The target is a SnoaL-like domain-containing protein.

Target sequence: MSNLETAKAMIAAYNAQDVDTYVSYMTDDACEANYRGDVVREGKEGTRSGLAAAFARWPQNHAEIKDAQQVGTYVLMREHVTRGPATDGSPLVEPFDVVAVYSFEGDKCSRVEFIR

Starting nanobody, numbered sequentially along the chain: QVQLQESGGGLVQAGGSLRLSCAASGGTSGLFYMAWFRQAPGKAREFAAGIIVSTGRTDYEDSVKGRFTISRDNAKNTMYLQMNSLKPEDTAVYYCAALLGNADIFWRRPEFIQYWGKGTQVTVSS

Structure prediction before any mutation:
Amino acid sequence: MSNLETAKAMIAAYNAQDVDTYVSYMTDDACEANYRGDVVREGKEGTRSGLAAAFARWPQNHAEIKDAQQVGTYVLMREHVTRGPATDGSPLVEPFDVVAVYSFEGDKCSRVEFIR
Amino acid sequence: QVQLQESGGGLVQAGGSLRLSCAASGGTSGLFYMAWFRQAPGKAREFAAGIIVSTGRTDYEDSVKGRFTISRDNAKNTMYLQMNSLKPEDTAVYYCAALLGNADIFWRRPEFIQYWGKGTQVTVSS
Repeated sequence: MSNLETAKAMIAAYNAQDVDTYVSYMTDDACEANYRGDVVREGKEGTRSGLAAAFARWPQNHAEIKDAQQVGTYVLMREHVTRGPATDGSPLVEPFDVVAVYSFEGDKCSRVEFIR
Repeated sequence: QVQLQESGGGLVQAGGSLRLSCAASGGTSGLFYMAWFRQAPGKAREFAAGIIVSTGRTDYEDSVKGRFTISRDNAKNTMYLQMNSLKPEDTAVYYCAALLGNADIFWRRPEFIQYWGKGTQVTVSS
């Protein structure tokens, strides 16, 4: 699978709330960060626990791919995210757009960075 | 439910210092992230400083970096904000914020915060 196809498969797993399949595409030491910010989820296990918590909080969470593009070992993906109602009674999050940059080492994602 | 109680606000002259405290109580098992947000008159509530409970890793909004220091006493579930070199533009209500579990990566955005304190007023006179 190309890196672009892998990133799309990651979004499909995300939308199925399939944490194990999502992180199976990541390196063990992968991380997630906000663009120009520090790492917010460290390692495959940081993503696993974070996604599990996110899906518990927003069981209707969905990311629609609006644009996707591969440049070298990077996949840039513009996603429209809908959280839906939270299970903890917190206020509804309005749908929003984000750009996610997926960095690859071979066939595995080693870093995801978010721009909003 | 997590409950957050701020203290330490007040009136101070420009160049002065204040130390804010936020005590967390209630269902604090799994407390992951604590932060200070602030809301100036007529403005949106905005991130100032944050800390990850398990690692102590800190994060600062650019306008406060170098002047504000966030810290935490894990035994007391209490977070502090040491505010030095205060400016009139730091005048705001300061809110304690908390998040259980690493459910979101957009912690600087108030809409992703789970628990809020009632706020404490900080007024910096020229």

All structures and outcomes here are computed predictions, not laboratory measurements.

The first design makes three changes in the binder's CDR3 loop: Asn102Trp, Asp104Phe and Arg109Asp. The starting nanobody, the incumbent for now, has no reliable placement on the target, so its contacts are unknown. The substitutions reduce predicted affinity. The variant cannot be placed either, leaving the cost of two added rings and a reversed charge unexplained.

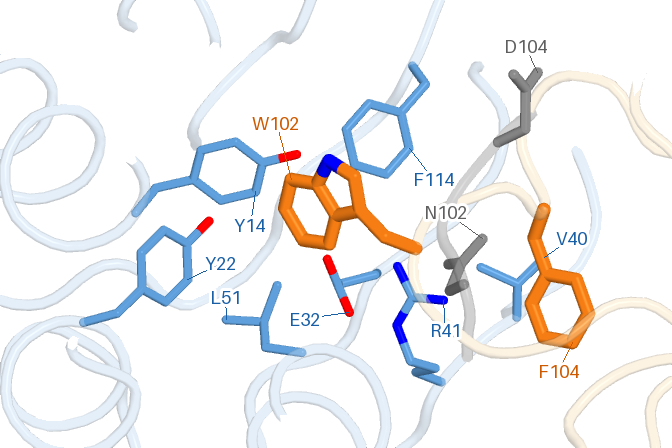
Asn102Trp and Asp104Phe near target Val40, Arg41 and Phe114, with the old binder overlaid on the new pose (old side chains gray, new orange, target blue). In every panel, a dashed line is a polar contact in that particular model; the text goes by what most predictions agree on, which may be fewer bonds.

Arg57Tyr in CDR2 joins Phe106Leu and Ile113Tyr in CDR3, again at positions with no known partners. This design is flagged as probably looser than the incumbent. Its binding mode remains uncertain, and no single change can be blamed.

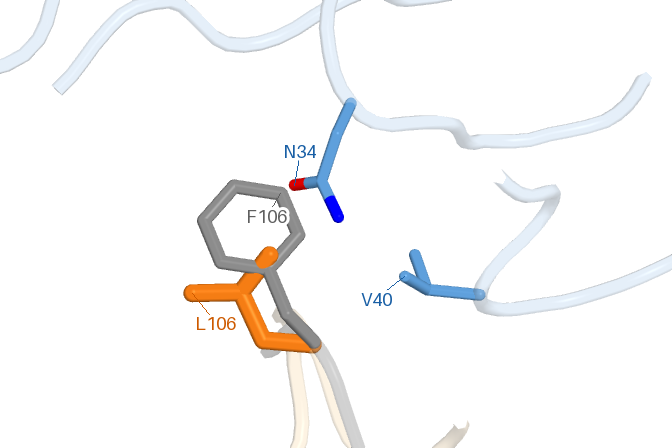
Phe106Leu near target Asn34 and Val40, with the old binder overlaid on the new pose.

Phe106Pro and Phe112Leu remove two CDR3 rings whose contacts are undefined. The modelled complex holds together less tightly than the incumbent's. Proline restricts the backbone and both changes shed aromatic surface, though without dependable geometry these are only possible causes.

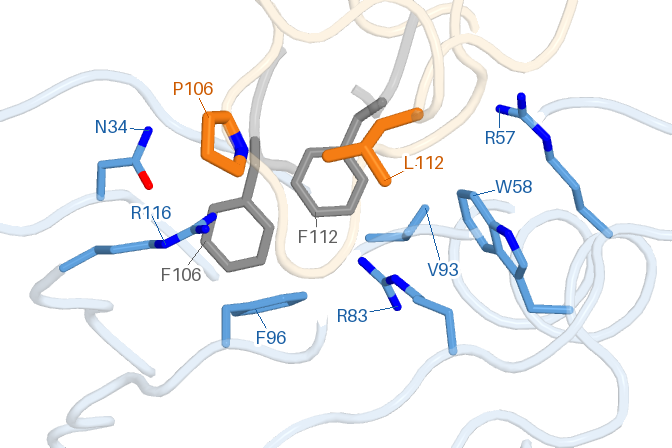
Phe106Pro and Phe112Leu with target Trp58, Val93, Phe96 and Arg116.

Thr58Ile in CDR2 accompanies Phe106His, with neither original residue located against the target. With these built in, the target is expected to find the nanobody a looser partner. No trustworthy contacts emerge, but the repeated losses when Phe106 is replaced suggest that its nonpolar ring matters.

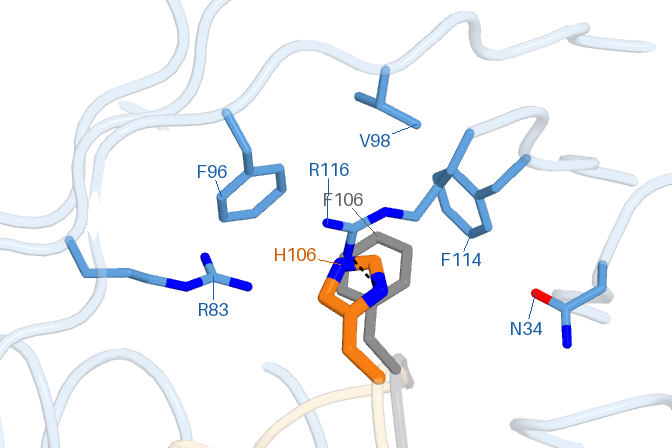
Phe106His with target Phe96, Val98, Phe114 and Arg116.

Arg57Asp reverses one binder charge and Arg109Lys conserves another, both at sites without assigned partners. Here, predicted binding stays about where it was, and the incumbent stands. The placement is still unresolved, so contacts cannot explain the tolerance.

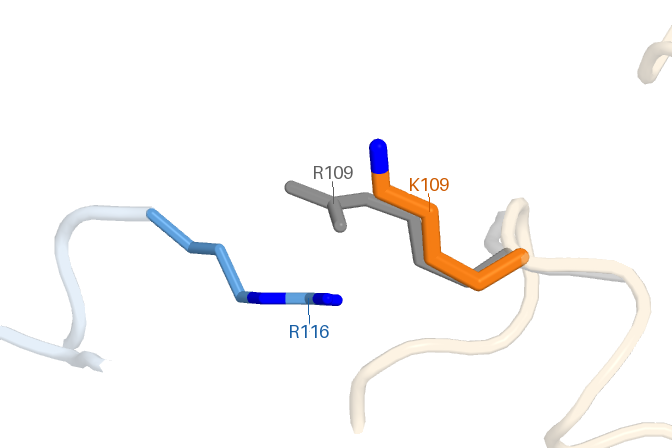
Arg109Lys with target Arg116.

Arg57Tyr returns alongside Phe106Gln, with the original contacts still unknown. Computed affinity worsens. Although this variant also lacks a settled orientation, the result fits the idea that a polar amide is a poor substitute for the phenyl ring.

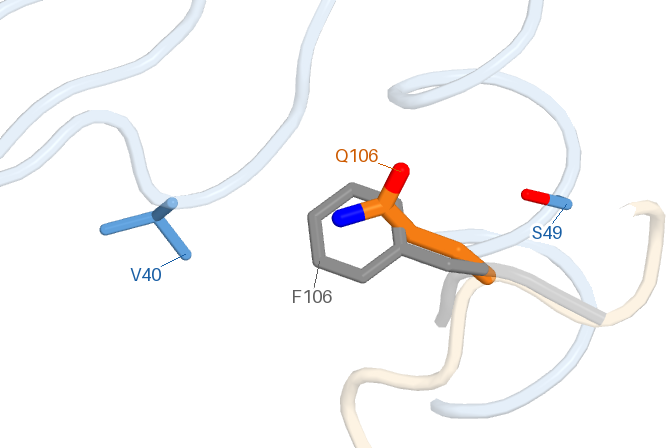
Phe106Gln near target Val40 and Ser49, with the old binder overlaid on the new pose.

Ile52Arg adds a charge to CDR2 while Arg109Tyr removes one from CDR3, neither old residue having established contacts. The pair enhances predicted affinity and is carried forward. A defined interface now appears: binder Arg52 hydrogen-bonds to the backbone of target Val39, and binder Tyr109 rests against target Arg116. Arginine offers hydrogen-bond donors that isoleucine lacks, and tyrosine can lie along a target arginine without charge repulsion. Either or both may account for the gain.

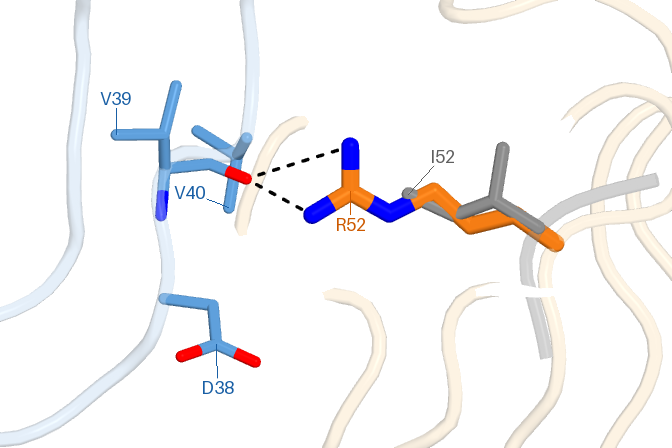
Ile52Arg with target Asp38, Val39 and Val40.

Phe106Trp and Phe112Tyr enlarge two CDR3 rings. In the incumbent, Phe106 lies against the target's strand residues Phe96, Val98 and Phe114, as well as its Arg116. Binder Phe112 touches target Val93, Phe96 and Arg116, and its backbone hydrogen-bonds to target Arg57. The prediction marks this design as looser than the incumbent. Trp106 keeps the same neighbours, but Tyr112 now meets target Trp58 and Val93 and gives up its backbone bond. The backbone bond from binder Ile105 to target Asn34 also disappears, suggesting that extra bulk displaces the loop.

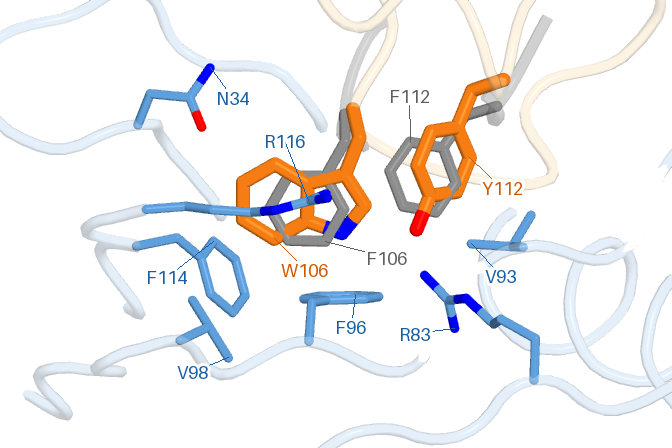
Phe106Trp and Phe112Tyr with target Asn34, Val93, Phe96, Val98 and Phe114.

Asn102Arg comes with Phe106Ser. Binder Asn102 lies against target Arg41 and makes hydrogen bonds with it and with the target's Val40 backbone, while Phe106 covers the hydrophobic strand patch. The resulting complex is predicted to be far weaker than the incumbent's, and no reliable pose survives. Serine is probably too small and polar for the patch, and an arginine beside target Arg41 may add repulsion.

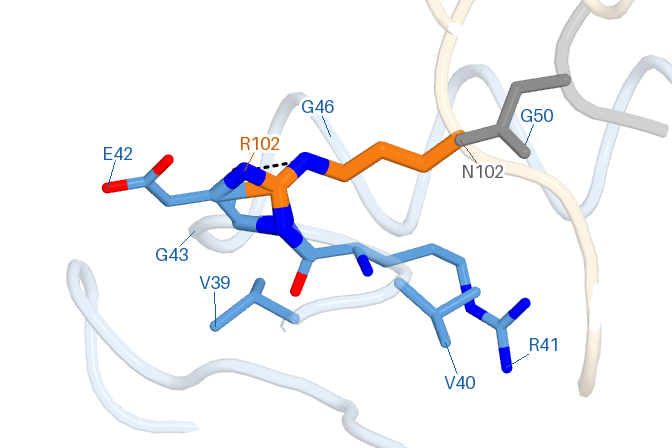
Asn102Arg with target Val40, Arg41, Gly46 and Gly50.

Arg52Trp replaces the residue bonded to the target's Val39 backbone, and Ile113Phe replaces one that only grazes target Arg57. Given these changes, the target is expected to find a looser partner. The binding mode becomes uncertain again. Losing arginine's flexible reach to the backbone is a plausible cause, though the added ring at 113 may contribute.

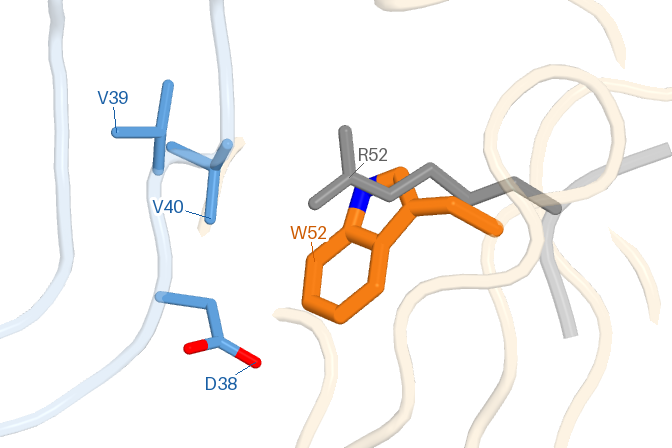
Arg52Trp with target Asp38, Val39 and Val40.

Arg52Val, Ile105Phe and Phe106Ala alter three contact residues. Arg52 bonds to target Val39, Phe106 covers the strand patch, and Ile105 nestles among target Val40, Arg41 and Phe114 while its backbone bonds to target Asn34. For this combination, predicted binding gets far worse. The nanobody can no longer be placed with confidence. Valine cannot supply the side-chain hydrogen bond, phenylalanine may crowd position 105, and alanine probably leaves the patch bare, but their shares cannot be separated.

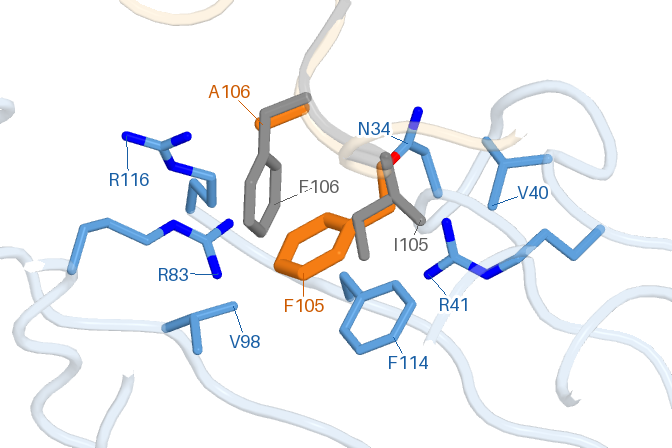
Ile105Phe and Phe106Ala with target Asn34, Val40, Arg41, Val98 and Phe114.

Arg57Tyr is now paired with Gln114Arg. Binder Arg57 forms a salt bridge with target Glu42, while binder Gln114 leans on target Arg57 and hydrogen-bonds to target Asp88. Modelled affinity declines. Arg114 gains a salt bridge to Asp88, but Tyr57 trades the old bridge for contact with target Gly37 and Asp38. Binder Ile105 also loses touch with target Arg41, as does binder Phe112 with target Arg116. Tyrosine at 57, present in two earlier losing designs, is the likelier liability, although it has not been tested alone.

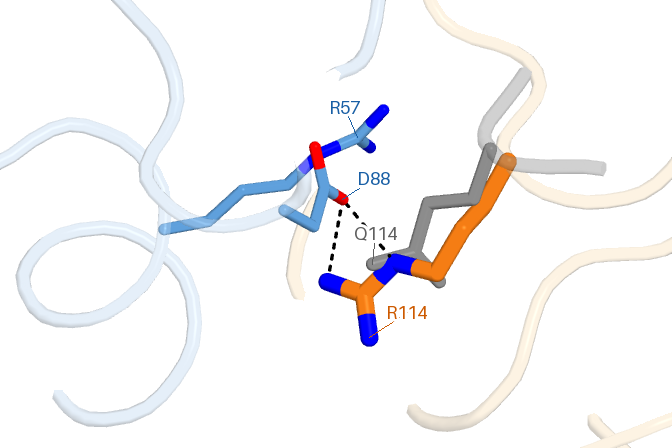
Gln114Arg with target Arg57 and Asp88.

Gly30Ser in CDR1 joins Leu99Val and Trp107Tyr in CDR3. Gly30 has no lasting contact, Leu99 brushes target Arg57, and Trp107 rests on target Val40. The substitutions are roughly neutral for predicted affinity and are not kept. None of the new residues steadily touches the target, while binder Arg52 gains a hydrogen bond to the target's Val40 backbone. The lost contacts may be minor, or offset by that bond.

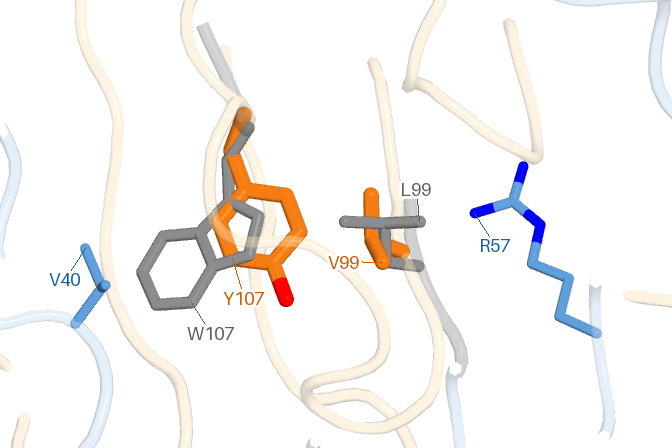
Trp107Tyr and Leu99Val with target Val40 and Arg57.

Trp107Ile and Phe112Val exchange rings for smaller, branched side chains. Trp107 touches target Val40, and Phe112 contacts target Val93, Phe96 and Arg116 besides bonding through its backbone to target Arg57. This design registers as probably tighter in the prediction, and becomes the incumbent. Ile107 keeps the Val40 contact, and Val112 keeps the backbone bond despite losing the ring's packing. Binder Phe32 and Arg52 now close on target Val40, with Arg52 also bonding to its backbone. Less bulk may let the loops seat more snugly around this target residue.

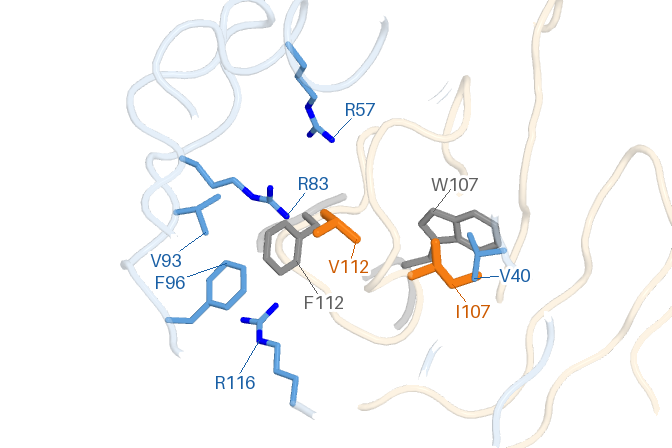
Trp107Ile and Phe112Val with target Val40, Arg57, Val93 and Phe96.

Ile105Leu is combined with Tyr109Ser. Ile105 fits among target Glu32, Val40, Arg41 and Phe114 and bonds to target Asn34, while Tyr109 lies along target Arg116 and hydrogen-bonds to its backbone. The computed complex binds far less tightly than the incumbent's. Leu105 preserves isoleucine's contacts, but Ser109 makes no steady contact, and binder Ile107 leaves target Val40. New packing, of binder Arg57 on target Asp38 and binder Phe106 on target Asn34, does not compensate. The missing tyrosine is the likeliest cause, though leucine's different branching may matter too.

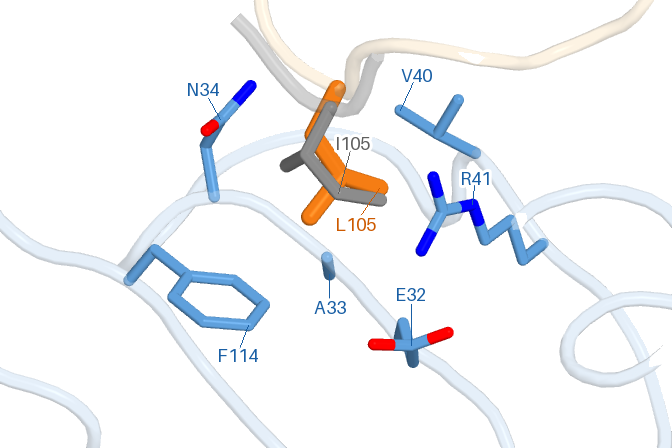
Ile105Leu with target Glu32, Asn34, Val40, Arg41 and Phe114.

Asn102Gly, Ile113Met and Gln114Arg all fall in CDR3. In the incumbent, Asn102 touches target Arg41 and hydrogen-bonds to it and to the backbones of target Gly46 and Gly50. Ile113 skims target Arg57, and Gln114 lies against it. With these changes, the target is predicted to find a tighter partner, and all three are kept. Gly102 lightly touches the target helix at Ser49, Gly50, Ala53 and Ala54. The backbones of binder Met113 and Glu111 gain bonds to target Arg57, and binder Arg114 forms a salt bridge with target Asp88, despite lying close to that arginine's like charge. Binder Ile105 and Arg57 add contacts with target Ala33 and Asp38, respectively. Glycine's flexibility may help the loop settle, and the bridge may help hold it, but Gln114Arg also appeared in a losing design and no change earns sole credit.

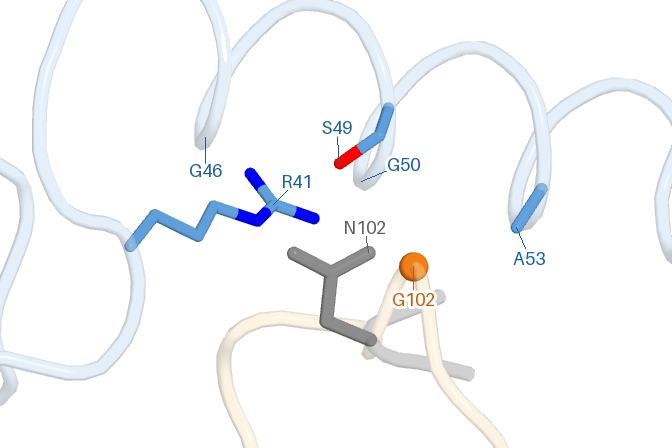
Asn102Gly with target Arg41, Gly46, Ser49, Gly50 and Ala53.

This design is the best overall, with predicted binding far better than the start's and a confidently modelled interface. It carries Ile52Arg, Asn102Gly, Trp107Ile, Arg109Tyr, Phe112Val, Ile113Met and Gln114Arg.

Final sequence: QVQLQESGGGLVQAGGSLRLSCAASGGTSGLFYMAWFRQAPGKAREFAAGIRVSTGRTDYEDSVKGRFTISRDNAKNTMYLQMNSLKPEDTAVYYCAALLGGADIFIRYPEVMRYWGKGTQVTVSS

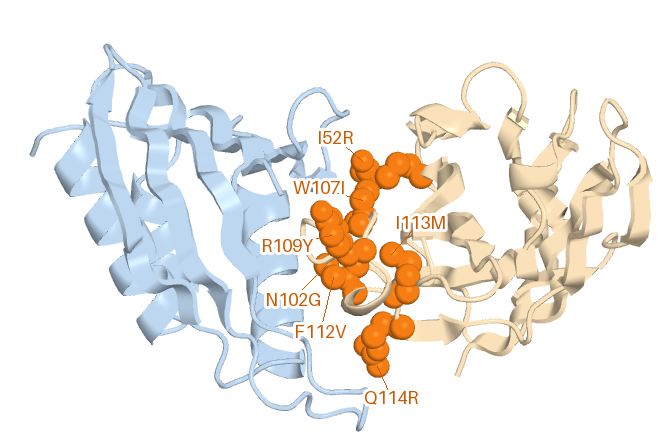
The whole final complex, with the target pale blue, the binder pale orange and side chains that differ from the start as orange spheres.

The predictions favor a hydrophobic CDR3 centre, with binder Ile105 among target Val40, Arg41 and Phe114, and binder Phe106 on the target's Phe96, Val98 and Phe114 patch. Around it they favor a long hydrogen-bond donor, Arg52, for the target's Val39 and Val40 backbone, and a polar aromatic, Tyr109, for target Arg116. Salt bridges link binder Asp104, Glu111 and Arg114 to target Arg83, Arg116 and Asp88, respectively. Glycine at binder position 102 and compact aliphatic residues at 107 and 112 suit an arrangement in which the backbone of 111 to 113 holds target Arg57.

Because every change came in combination, the warnings are inferences. The predictions disfavor replacing binder Phe106, whether with something smaller, more polar or larger, as well as giving up Arg52 or Tyr109, altering Ile105, and placing tyrosine at 57 or bulky side chains at 102.